# Side chains and backbone at an antibody interface with a DUF1499 protein

A protein surface rich in loops poses an awkward chemical problem. Its exposed amides and carbonyls are already hydrogen-bonded to water, and a binder that displaces the water must supply well-placed partners of its own while accommodating nearby charges. The target here, a DUF1499 domain-containing protein from Bacillota, presented such a site to an antibody Fv. Every structure and binding outcome described below was computed, not measured.

Target sequence: MSKYNFKVNITPNKAFSLVKNSQSADLVHEEFFELENGVCTGTLVYEKYYMRTSNRAALVVIIDNIKGYTDVRAIATGSSEGWLFKFDWGAADNFAASIEKILKEYII

Starting Fv: VH: QVQLVQSGAEVKKPGASVKVSCKASGYNFTFHYMHWVRQAPGQGLEWMGYINADTGKTKYHQNFKDRVTMTRDTSISTAYMELSRLRSDDTAVYYCARQPPELTGLNGFAYWGQGTTVTVSS VL: DIVMSQSPSSLSASVGDRVTITCKSSQSIYYIIRGENALAWYQQKPGKSPKLLIYWADKLESGVPDRFSGSGSGTDFTLTISSLQPEDFATYYCQQYLLLYTFGQGTKLEIK

Here is the predicted structure of the unmutated complex.
Amino acid sequence: MSKYNFKVNITPNKAFSLVKNSQSADLVHEEFFELENGVCTGTLVYEKYYMRTSNRAALVVIIDNIKGYTDVRAIATGSSEGWLFKFDWGAADNFAASIEKILKEYII
Amino acid sequence: QVQLVQSGAEVKKPGASVKVSCKASGYNFTFHYMHWVRQAPGQGLEWMGYINADTGKTKYHQNFKDRVTMTRDTSISTAYMELSRLRSDDTAVYYCARQPPELTGLNGFAYWGQGTTVTVSS
Amino acid sequence: DIVMSQSPSSLSASVGDRVTITCKSSQSIYYIIRGENALAWYQQKPGKSPKLLIYWADKLESGVPDRFSGSGSGTDFTLTISSLQPEDFATYYCQQYLLLYTFGQGTKLEIK
Repeated sequence: MSKYNFKVNITPNKAFSLVKNSQSADLVHEEFFELENGVCTGTLVYEKYYMRTSNRAALVVIIDNIKGYTDVRAIATGSSEGWLFKFDWGAADNFAASIEKILKEYII
Repeated sequence: QVQLVQSGAEVKKPGASVKVSCKASGYNFTFHYMHWVRQAPGQGLEWMGYINADTGKTKYHQNFKDRVTMTRDTSISTAYMELSRLRSDDTAVYYCARQPPELTGLNGFAYWGQGTTVTVSS
Repeated sequence: DIVMSQSPSSLSASVGDRVTITCKSSQSIYYIIRGENALAWYQQKPGKSPKLLIYWADKLESGVPDRFSGSGSGTDFTLTISSLQPEDFATYYCQQYLLLYTFGQGTKLEIK
């Protein structure tokens, strides 16, 4: 399981939109809730199938400002299909790290 | 060097509307919420509402929700507050305000416009 | 709304005095997720915009002199000026930002 956690100096709405516009993996779930005081939370769930290695990875991106700043958590996990293949944790790490790259100029 | 520069003083009659502008500079306008706060002469501060500059979505205090409209124009980094059906007790200084750069959502207001005096008299 | 009550409403003091201003909330403003109280203090001089002094009850805003400090727990909060300076004569406001935003009615600090 790969995890990237960082702060950005933009709203959760903006960060959510930037990730959606830039991540090309299959989006399988999205939700966004706006609460009181400009507090909001968004979750994106992506899935990616790696045909060559028969790996399937999931990426969960959680973006909220519930602590008073915009926090981004990118978590990738997965499994291999078929008994001849091991799961490529480097691919999972690259999948999670892509969120950090997308938001790089806003990280604080 | 965050700056919030507001439009000039207004004199209005009861029943009219007023639209105050707040031009932002020194930061990316769509990255932050904009708040509006007013202060009647000799009185305290009263929060009116906010707008998300990115989405245009608003939250208004219950006391203003049927008379206030907050908007923005992202192309010129400007927020607007319009108050309709003005009464004499709407005479106040109106401020735009923003939270600290590292914190979005919960915090106090670190940056304030210079204020716009709105006088409502018959 | 969470009501914020300040006391005193006004006070006279001399340069060099230690001054305390209190703020009481109608319900807890403790934000459990952060473990801090959602409270700010502002200074406002006549004809000027408010200036943020303190946030999260006890954190000093950048550029604010260290003679200003904030404290408190539960519903009771205090702004302290340890040695009053001529430029500190102003009106002071507390503000909660846990459930929407509400300000105290203000405390006017005047020269004796």

Residues are numbered sequentially along each chain, without an antibody numbering scheme, and binder residues are labelled heavy or light. Each mutant was made from, and compared with, the best design up to that point, called the reference.

## Heavy Thr104Ala

Heavy Thr104, in CDR-H3, hydrogen-bonded to target Thr70 and paired its backbone with that of target Gly68. With alanine present, the binder's predicted hold on the target loosened. The mutant could not be placed reliably on the target, but loss of the threonine hydroxyl was a plausible cause.

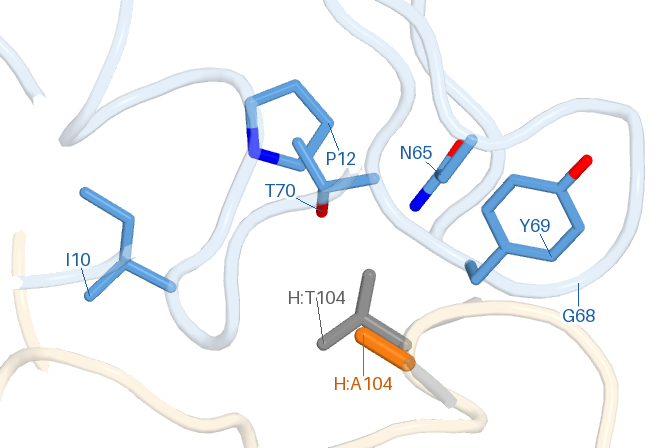
Heavy Thr104Ala is shown near target Asn65, Gly68 and Thr70, with the old side chain gray, the new one orange and target residues blue. These views use one predicted model apiece and draw its polar contacts as dashes; the text counts only contacts that most of the models share.

## Light Leu100Asp

Light Leu100, in CDR-L3, rested against target Glu36 while its backbone hydrogen-bonded to target Asn37. Against the reference, the aspartate mutant lost on predicted affinity. No dependable bound structure emerged, although a carboxylate so near target Glu36 may have been repelled.

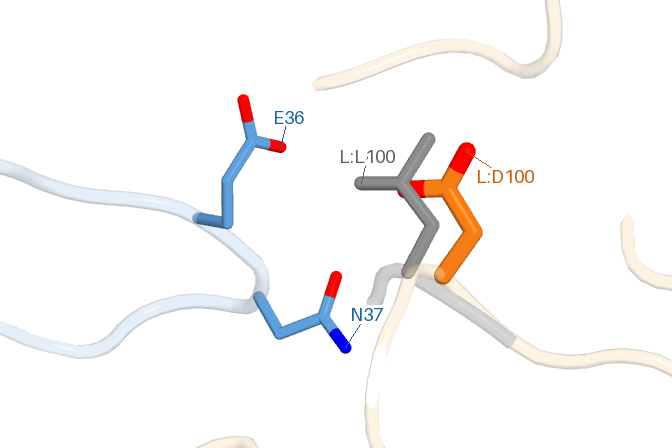
Light Leu100Asp is shown beside target Glu36 and Asn37.

## Light Leu100Glu and light Tyr101Phe

The same leucine beside target Glu36 became glutamate, and light Tyr101, which lay against target Asn37 and hydrogen-bonded to its backbone, became phenylalanine. The pair left the Fv a weaker binder in the prediction, with its position uncertain. Charge repulsion, the missing hydroxyl or both could have been responsible.

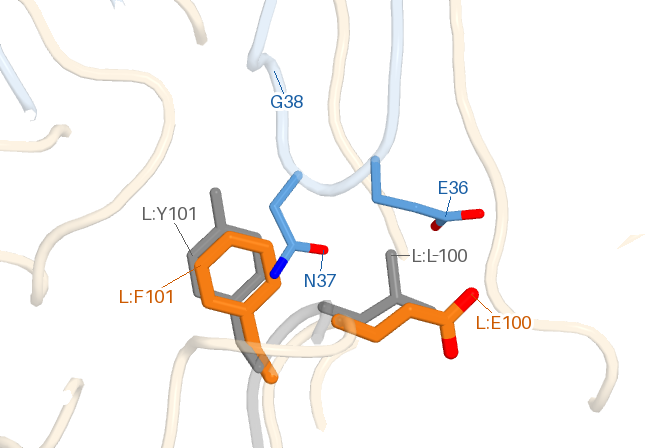
Light Leu100Glu and Tyr101Phe are shown with target Glu36, Asn37 and Gly38.

## Light Leu100Gly

This edit removed altogether the side chain that met target Glu36. By the calculation, it left the Fv binding more tightly, and the mutant became the reference. Glycine kept the backbone hydrogen bond to target Asn37, although the salt bridge from heavy Lys59 to target Glu36 disappeared. The position therefore seemed to work through its main chain, which glycine may have allowed to settle with less strain.

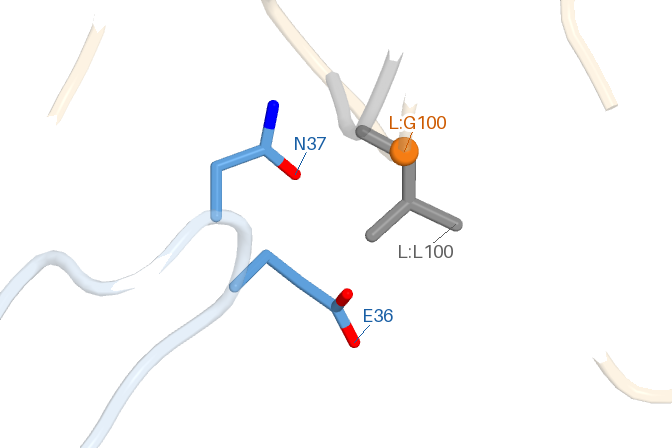
Light Leu100Gly is shown beside target Glu36 and Asn37.

## Heavy Glu102Ile and light Tyr31Ile

Heavy Glu102, in CDR-H3, only grazed target Gly68 and Tyr69, whereas light Tyr31, in CDR-L1, contacted target Ile66 and hydrogen-bonded to its backbone. When isoleucine was introduced at both positions, predicted binding declined sharply. No trustworthy complex was obtained. Isoleucine cannot replace the tyrosine's side-chain hydrogen bond, but neither edit could be blamed alone.

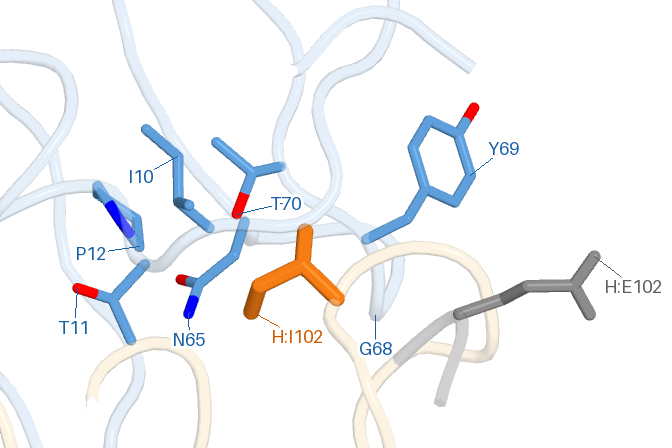
Heavy Glu102Ile, with the mutant laid onto the earlier design's pose, is shown near target Gly68, Tyr69 and Thr70.

## Heavy Leu103Tyr

Heavy Leu103, in CDR-H3, lay against target Gly68. Tyrosine made the Fv a far stronger predicted binder, and the edit was carried forward. The new residue met the same glycine, so the contacts alone did not explain the gain. One possibility is that a flat ring covers the exposed backbone at a glycine better than a branched side chain does.

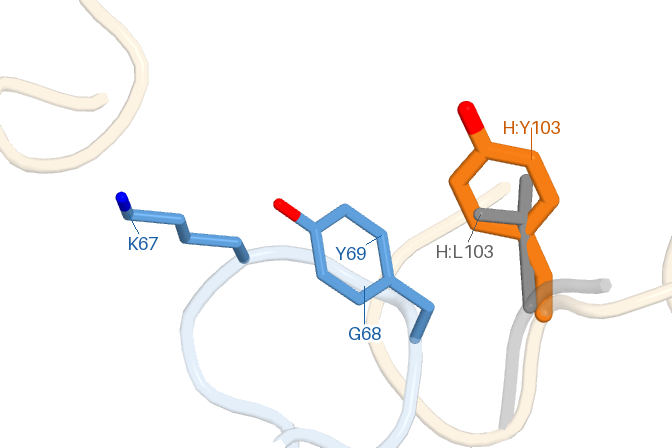
Heavy Leu103Tyr is shown with target Lys67, Gly68 and Tyr69.

## Heavy Gln99Leu and light Leu98Thr

Heavy Gln99, in CDR-H3, had no persistent contact with the target, and light Leu98, in CDR-L3, merely brushed target Asn37. Against the reference, the double mutant won on predicted affinity and took its place.

Neither new residue gained a contact. Elsewhere, heavy Thr104 acquired a hydrogen bond to target Asn65, heavy Leu106 paired backbones with target Asn37, and heavy Lys57 settled against target Glu34, while heavy Thr55 left target Asn13. The benefit was probably indirect, through loop conformation, and could not be assigned to either edit.

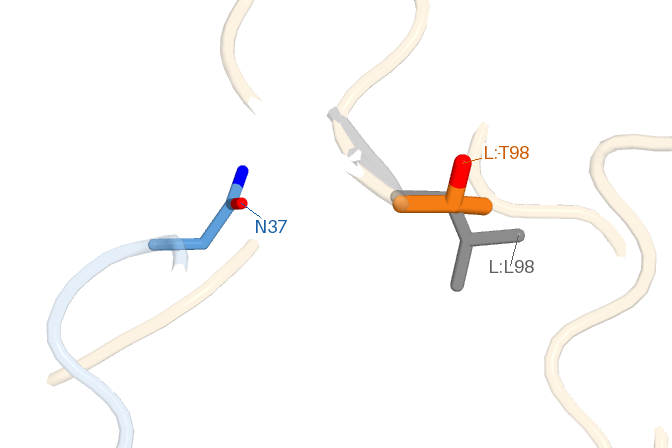
Light Leu98Thr is shown beside target Asn37.

## Heavy Gly105Ala

Heavy Gly105, in CDR-H3, formed a main-chain hydrogen bond with the backbone of target Gly68. Alanine left the Fv about as good a predicted binder, and the reference stood. The bond survived, and alanine added contact with target Gly38, Val39 and Asn65. There was apparently room for a methyl group but little net reward for it.

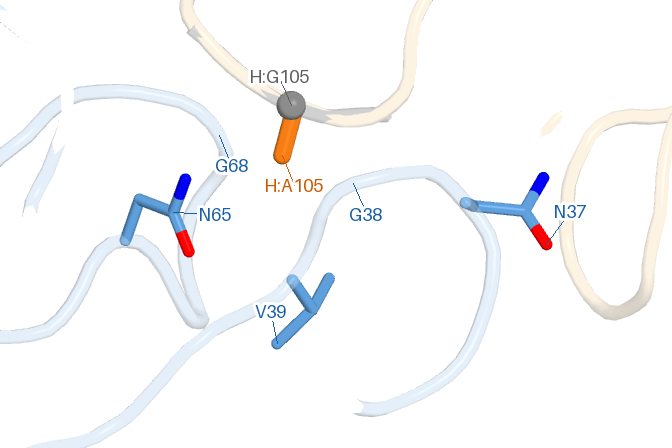
Heavy Gly105Ala is shown among target Gly38, Val39, Asn65 and Gly68.

## Light Tyr101Leu

Light Tyr101, which contacted target Asn37 and bonded to its backbone, was now changed alone. Leucine was predicted to leave the Fv binding less tightly. It scarcely reached the asparagine. Although the backbone of light Thr98 gained a bond to that residue, heavy Leu106 lost its own, and heavy Tyr33 and Lys59 lost contacts with target Thr11 and Leu35, respectively. The tyrosine's reach and hydroxyl probably helped to hold this target loop in place.

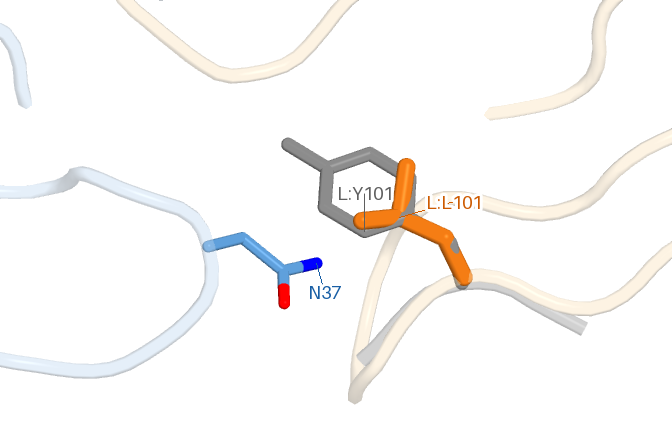
Light Tyr101Leu is shown beside target Asn37.

## Heavy Glu102Tyr

In this reference, heavy Glu102 formed a salt bridge with target Lys7 and touched target Ile108. When tyrosine was introduced, predicted binding held roughly steady, and the edit was not kept. The Ile108 contact remained without the salt bridge, suggesting that the charge pair contributed little or that the ring compensated for it.

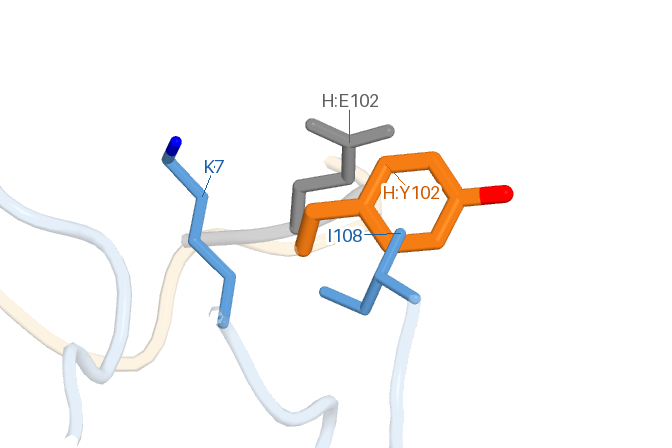
Heavy Glu102Tyr is shown with target Lys7 and Ile108.

## Heavy Tyr50Met

Heavy Tyr50, in CDR-H2, sat against target Gly38 and hydrogen-bonded to its backbone. With methionine present, the modelled hold on the target stayed much the same, so tyrosine was retained. Methionine lacked the hydrogen bond but fitted against target Asn37 and Gly38, which may have offset the loss.

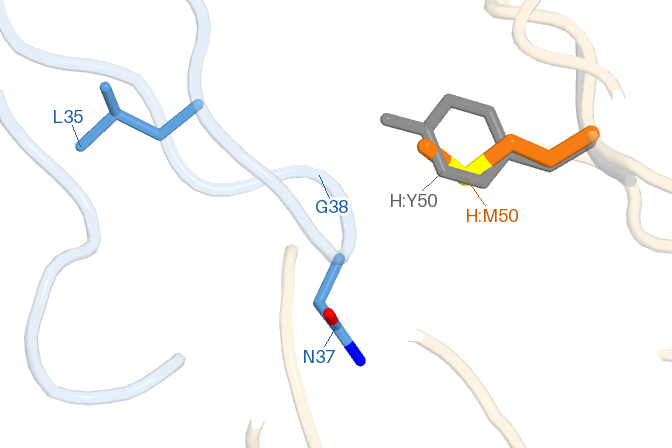
Heavy Tyr50Met is shown with target Leu35, Asn37 and Gly38.

## Heavy Phe31Ser and light Tyr97Trp

Heavy Phe31, in CDR-H1, nestled among target Asn9, Ile10, Lys14 and Tyr106, while light Tyr97, in CDR-L3, bonded through its backbone to target Asn37. Against the reference, this mutant lost heavily on predicted affinity. Its placement was unresolved. Serine may have left the phenylalanine's niche empty, or tryptophan may have crowded CDR-L3.

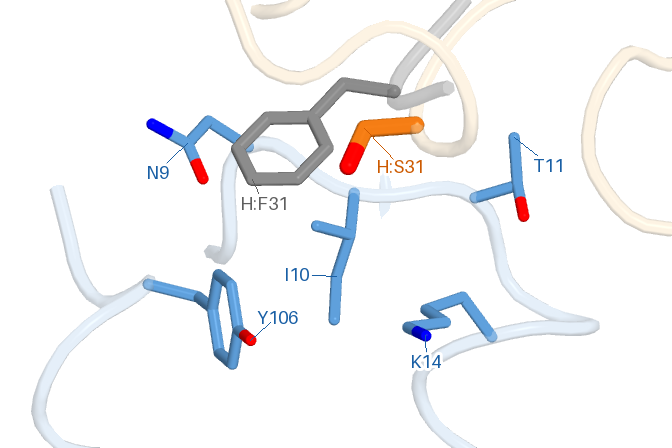
Heavy Phe31Ser is shown among target Asn9, Ile10, Lys14 and Tyr106.

## Heavy Tyr103Ala and heavy Leu106Tyr

Heavy Tyr103 covered target Gly68, and heavy Leu106 touched target Val39 and Gly68 while pairing backbones with target Asn37. Together, the edits left the Fv a weaker predicted binder.

Alanine hardly reached target Gly68, and the new tyrosine met target Asn37 and Val39 without the backbone bond. Heavy Thr104 exchanged a bond to target Asn65 for one to the backbone of target Thr70, and light Tyr31 gained packing against target Ile66. Uncovering the glycine and shifting CDR-H3 were both plausible costs.

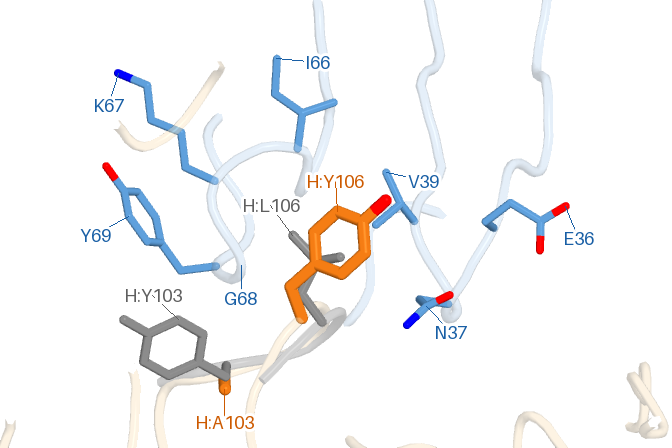
Heavy Tyr103Ala and Leu106Tyr are shown with target Asn37, Val39 and Gly68.

## Heavy Phe31Tyr and light Tyr97Asn

Heavy Phe31, in its niche beside target Tyr106, received a hydroxyl, and light Tyr97, a backbone partner of target Asn37, became asparagine. The pair was predicted to leave the Fv binding far less tightly.

The new tyrosine hydrogen-bonded to target Tyr106 but no longer touched target Asn9, and light Asn97 kept the backbone bond. Heavy Tyr33 and Thr104 gained contacts, but heavy Tyr50 lost its bond to target Gly38, and heavy Asp54 and Lys57 lost packing against target Lys14 and Glu34, respectively. Either edit may have shifted the Fv at the expense of CDR-H2.

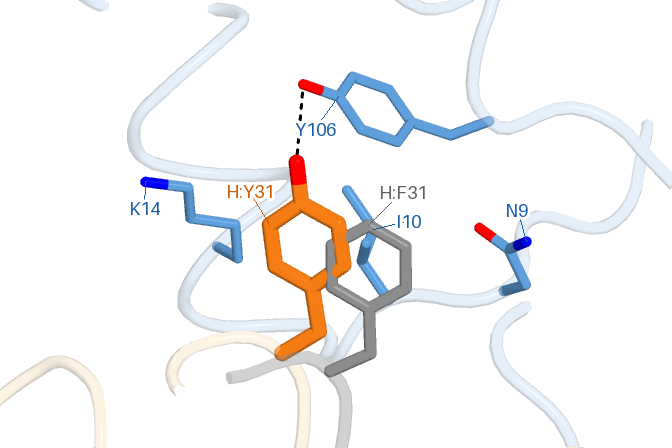
Heavy Phe31Tyr is shown among target Asn9, Ile10, Lys14 and Tyr106.

## Light Ile33Gln and light Arg34Tyr

In CDR-L1, light Ile33 touched target Ile66, and light Arg34 lay along target Lys67 and bonded to its backbone. When both edits were introduced, predicted binding declined. Each new residue kept its neighbour, but the hydrogen bond vanished. That loss, or setting a polar amide against an isoleucine, could account for the result.

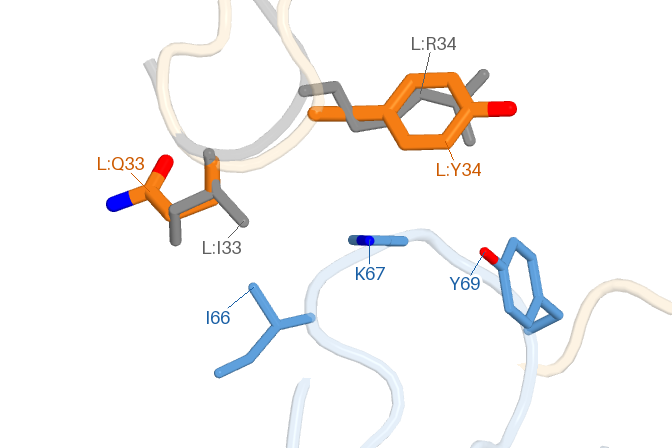
Light Ile33Gln and Arg34Tyr are shown with target Ile66, Lys67 and Tyr69.

## Heavy Tyr103Gln and heavy Thr104Leu

Heavy Tyr103 rested on target Gly68, and heavy Thr104 touched target Thr11 and hydrogen-bonded to target Asn65, Gly68 and Thr70. With both edits present, the predicted hold loosened greatly.

Glutamine only skimmed the glycine. Leucine met target Ile10 and kept just the backbone bond to target Gly68, while heavy Lys59, Gly105 and Leu106 lost their bonds to the target backbone. A bulkier, nonpolar side chain probably disturbed this polar network, although the missing ring may also have mattered.

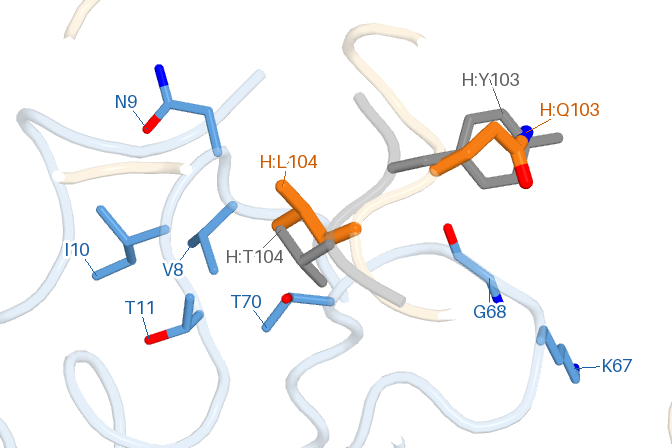
Heavy Tyr103Gln and Thr104Leu are shown with target Ile10, Thr11, Gly68 and Thr70.

## Heavy Thr104Pro and light Gly100Leu

Proline replaced heavy Thr104, the partner of target Asn65, Gly68 and Thr70, and light Gly100, bonded to target Asn37, reverted to leucine. Against the reference, the mutant lost by a wide margin on predicted affinity.

Light Leu100 kept its backbone bond. Proline touched target Ile10 and Thr11 and retained a backbone bond to target Asn65 but, having neither a hydroxyl nor an amide hydrogen, made none of threonine's other bonds. Heavy Lys59 and Leu106 again lost bonds to the target backbone. Both edits may have contributed, since leucine had already ranked below glycine at light position 100.

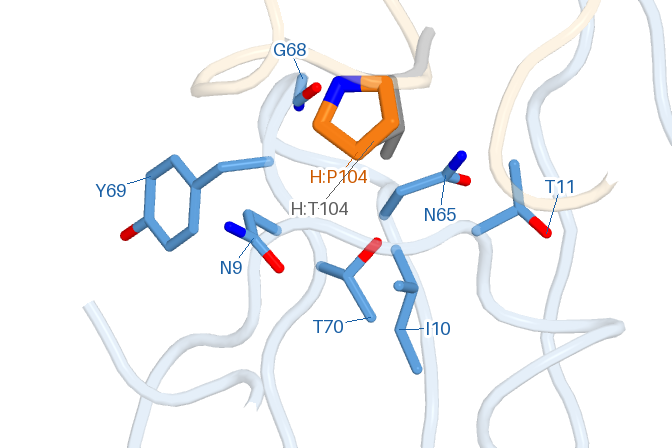
Heavy Thr104Pro is shown with target Ile10, Thr11, Asn65, Gly68 and Thr70.

## Heavy Gln99Leu and Leu103Tyr with light Leu98Thr and Leu100Gly

The best design of the series carried these four edits and ranked far above the start in predicted binding, with a confidently modelled interface.

Final Fv: VH: QVQLVQSGAEVKKPGASVKVSCKASGYNFTFHYMHWVRQAPGQGLEWMGYINADTGKTKYHQNFKDRVTMTRDTSISTAYMELSRLRSDDTAVYYCARLPPEYTGLNGFAYWGQGTTVTVSS VL: DIVMSQSPSSLSASVGDRVTITCKSSQSIYYIIRGENALAWYQQKPGKSPKLLIYWADKLESGVPDRFSGSGSGTDFTLTISSLQPEDFATYYCQQYTLGYTFGQGTKLEIK

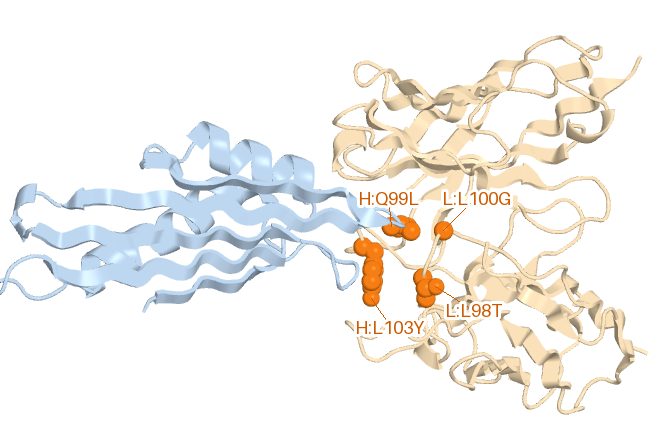
The whole final complex is shown with the target pale blue, the binder pale orange and the side chains that differ from the start as orange spheres.

The predictions favored a binder that gripped the target loops around Asn37 and Gly68 with hydrogen bonds, many involving backbone. In CDR-H3, this meant tyrosine at heavy 103 over target Gly68 and a small, hydroxyl-bearing threonine at heavy 104. At target Asn37, it meant glycine at light 100 and tyrosine at light 101. Evidence from paired edits, necessarily less specific, supported phenylalanine at heavy 31, leucine at heavy 106, the original CDR-L1 residues along target Ile66 and Lys67, and heavy Leu99 together with light Thr98.

Heavy positions 50, 102 and 105 tolerated methionine, tyrosine and alanine, respectively, without clear gain. The predictions disfavored acidic side chains beside target Glu36, removal of the hydroxyl-bearing residues at heavy 104 and light 101, and combinations that added a local contact while disturbing the surrounding network.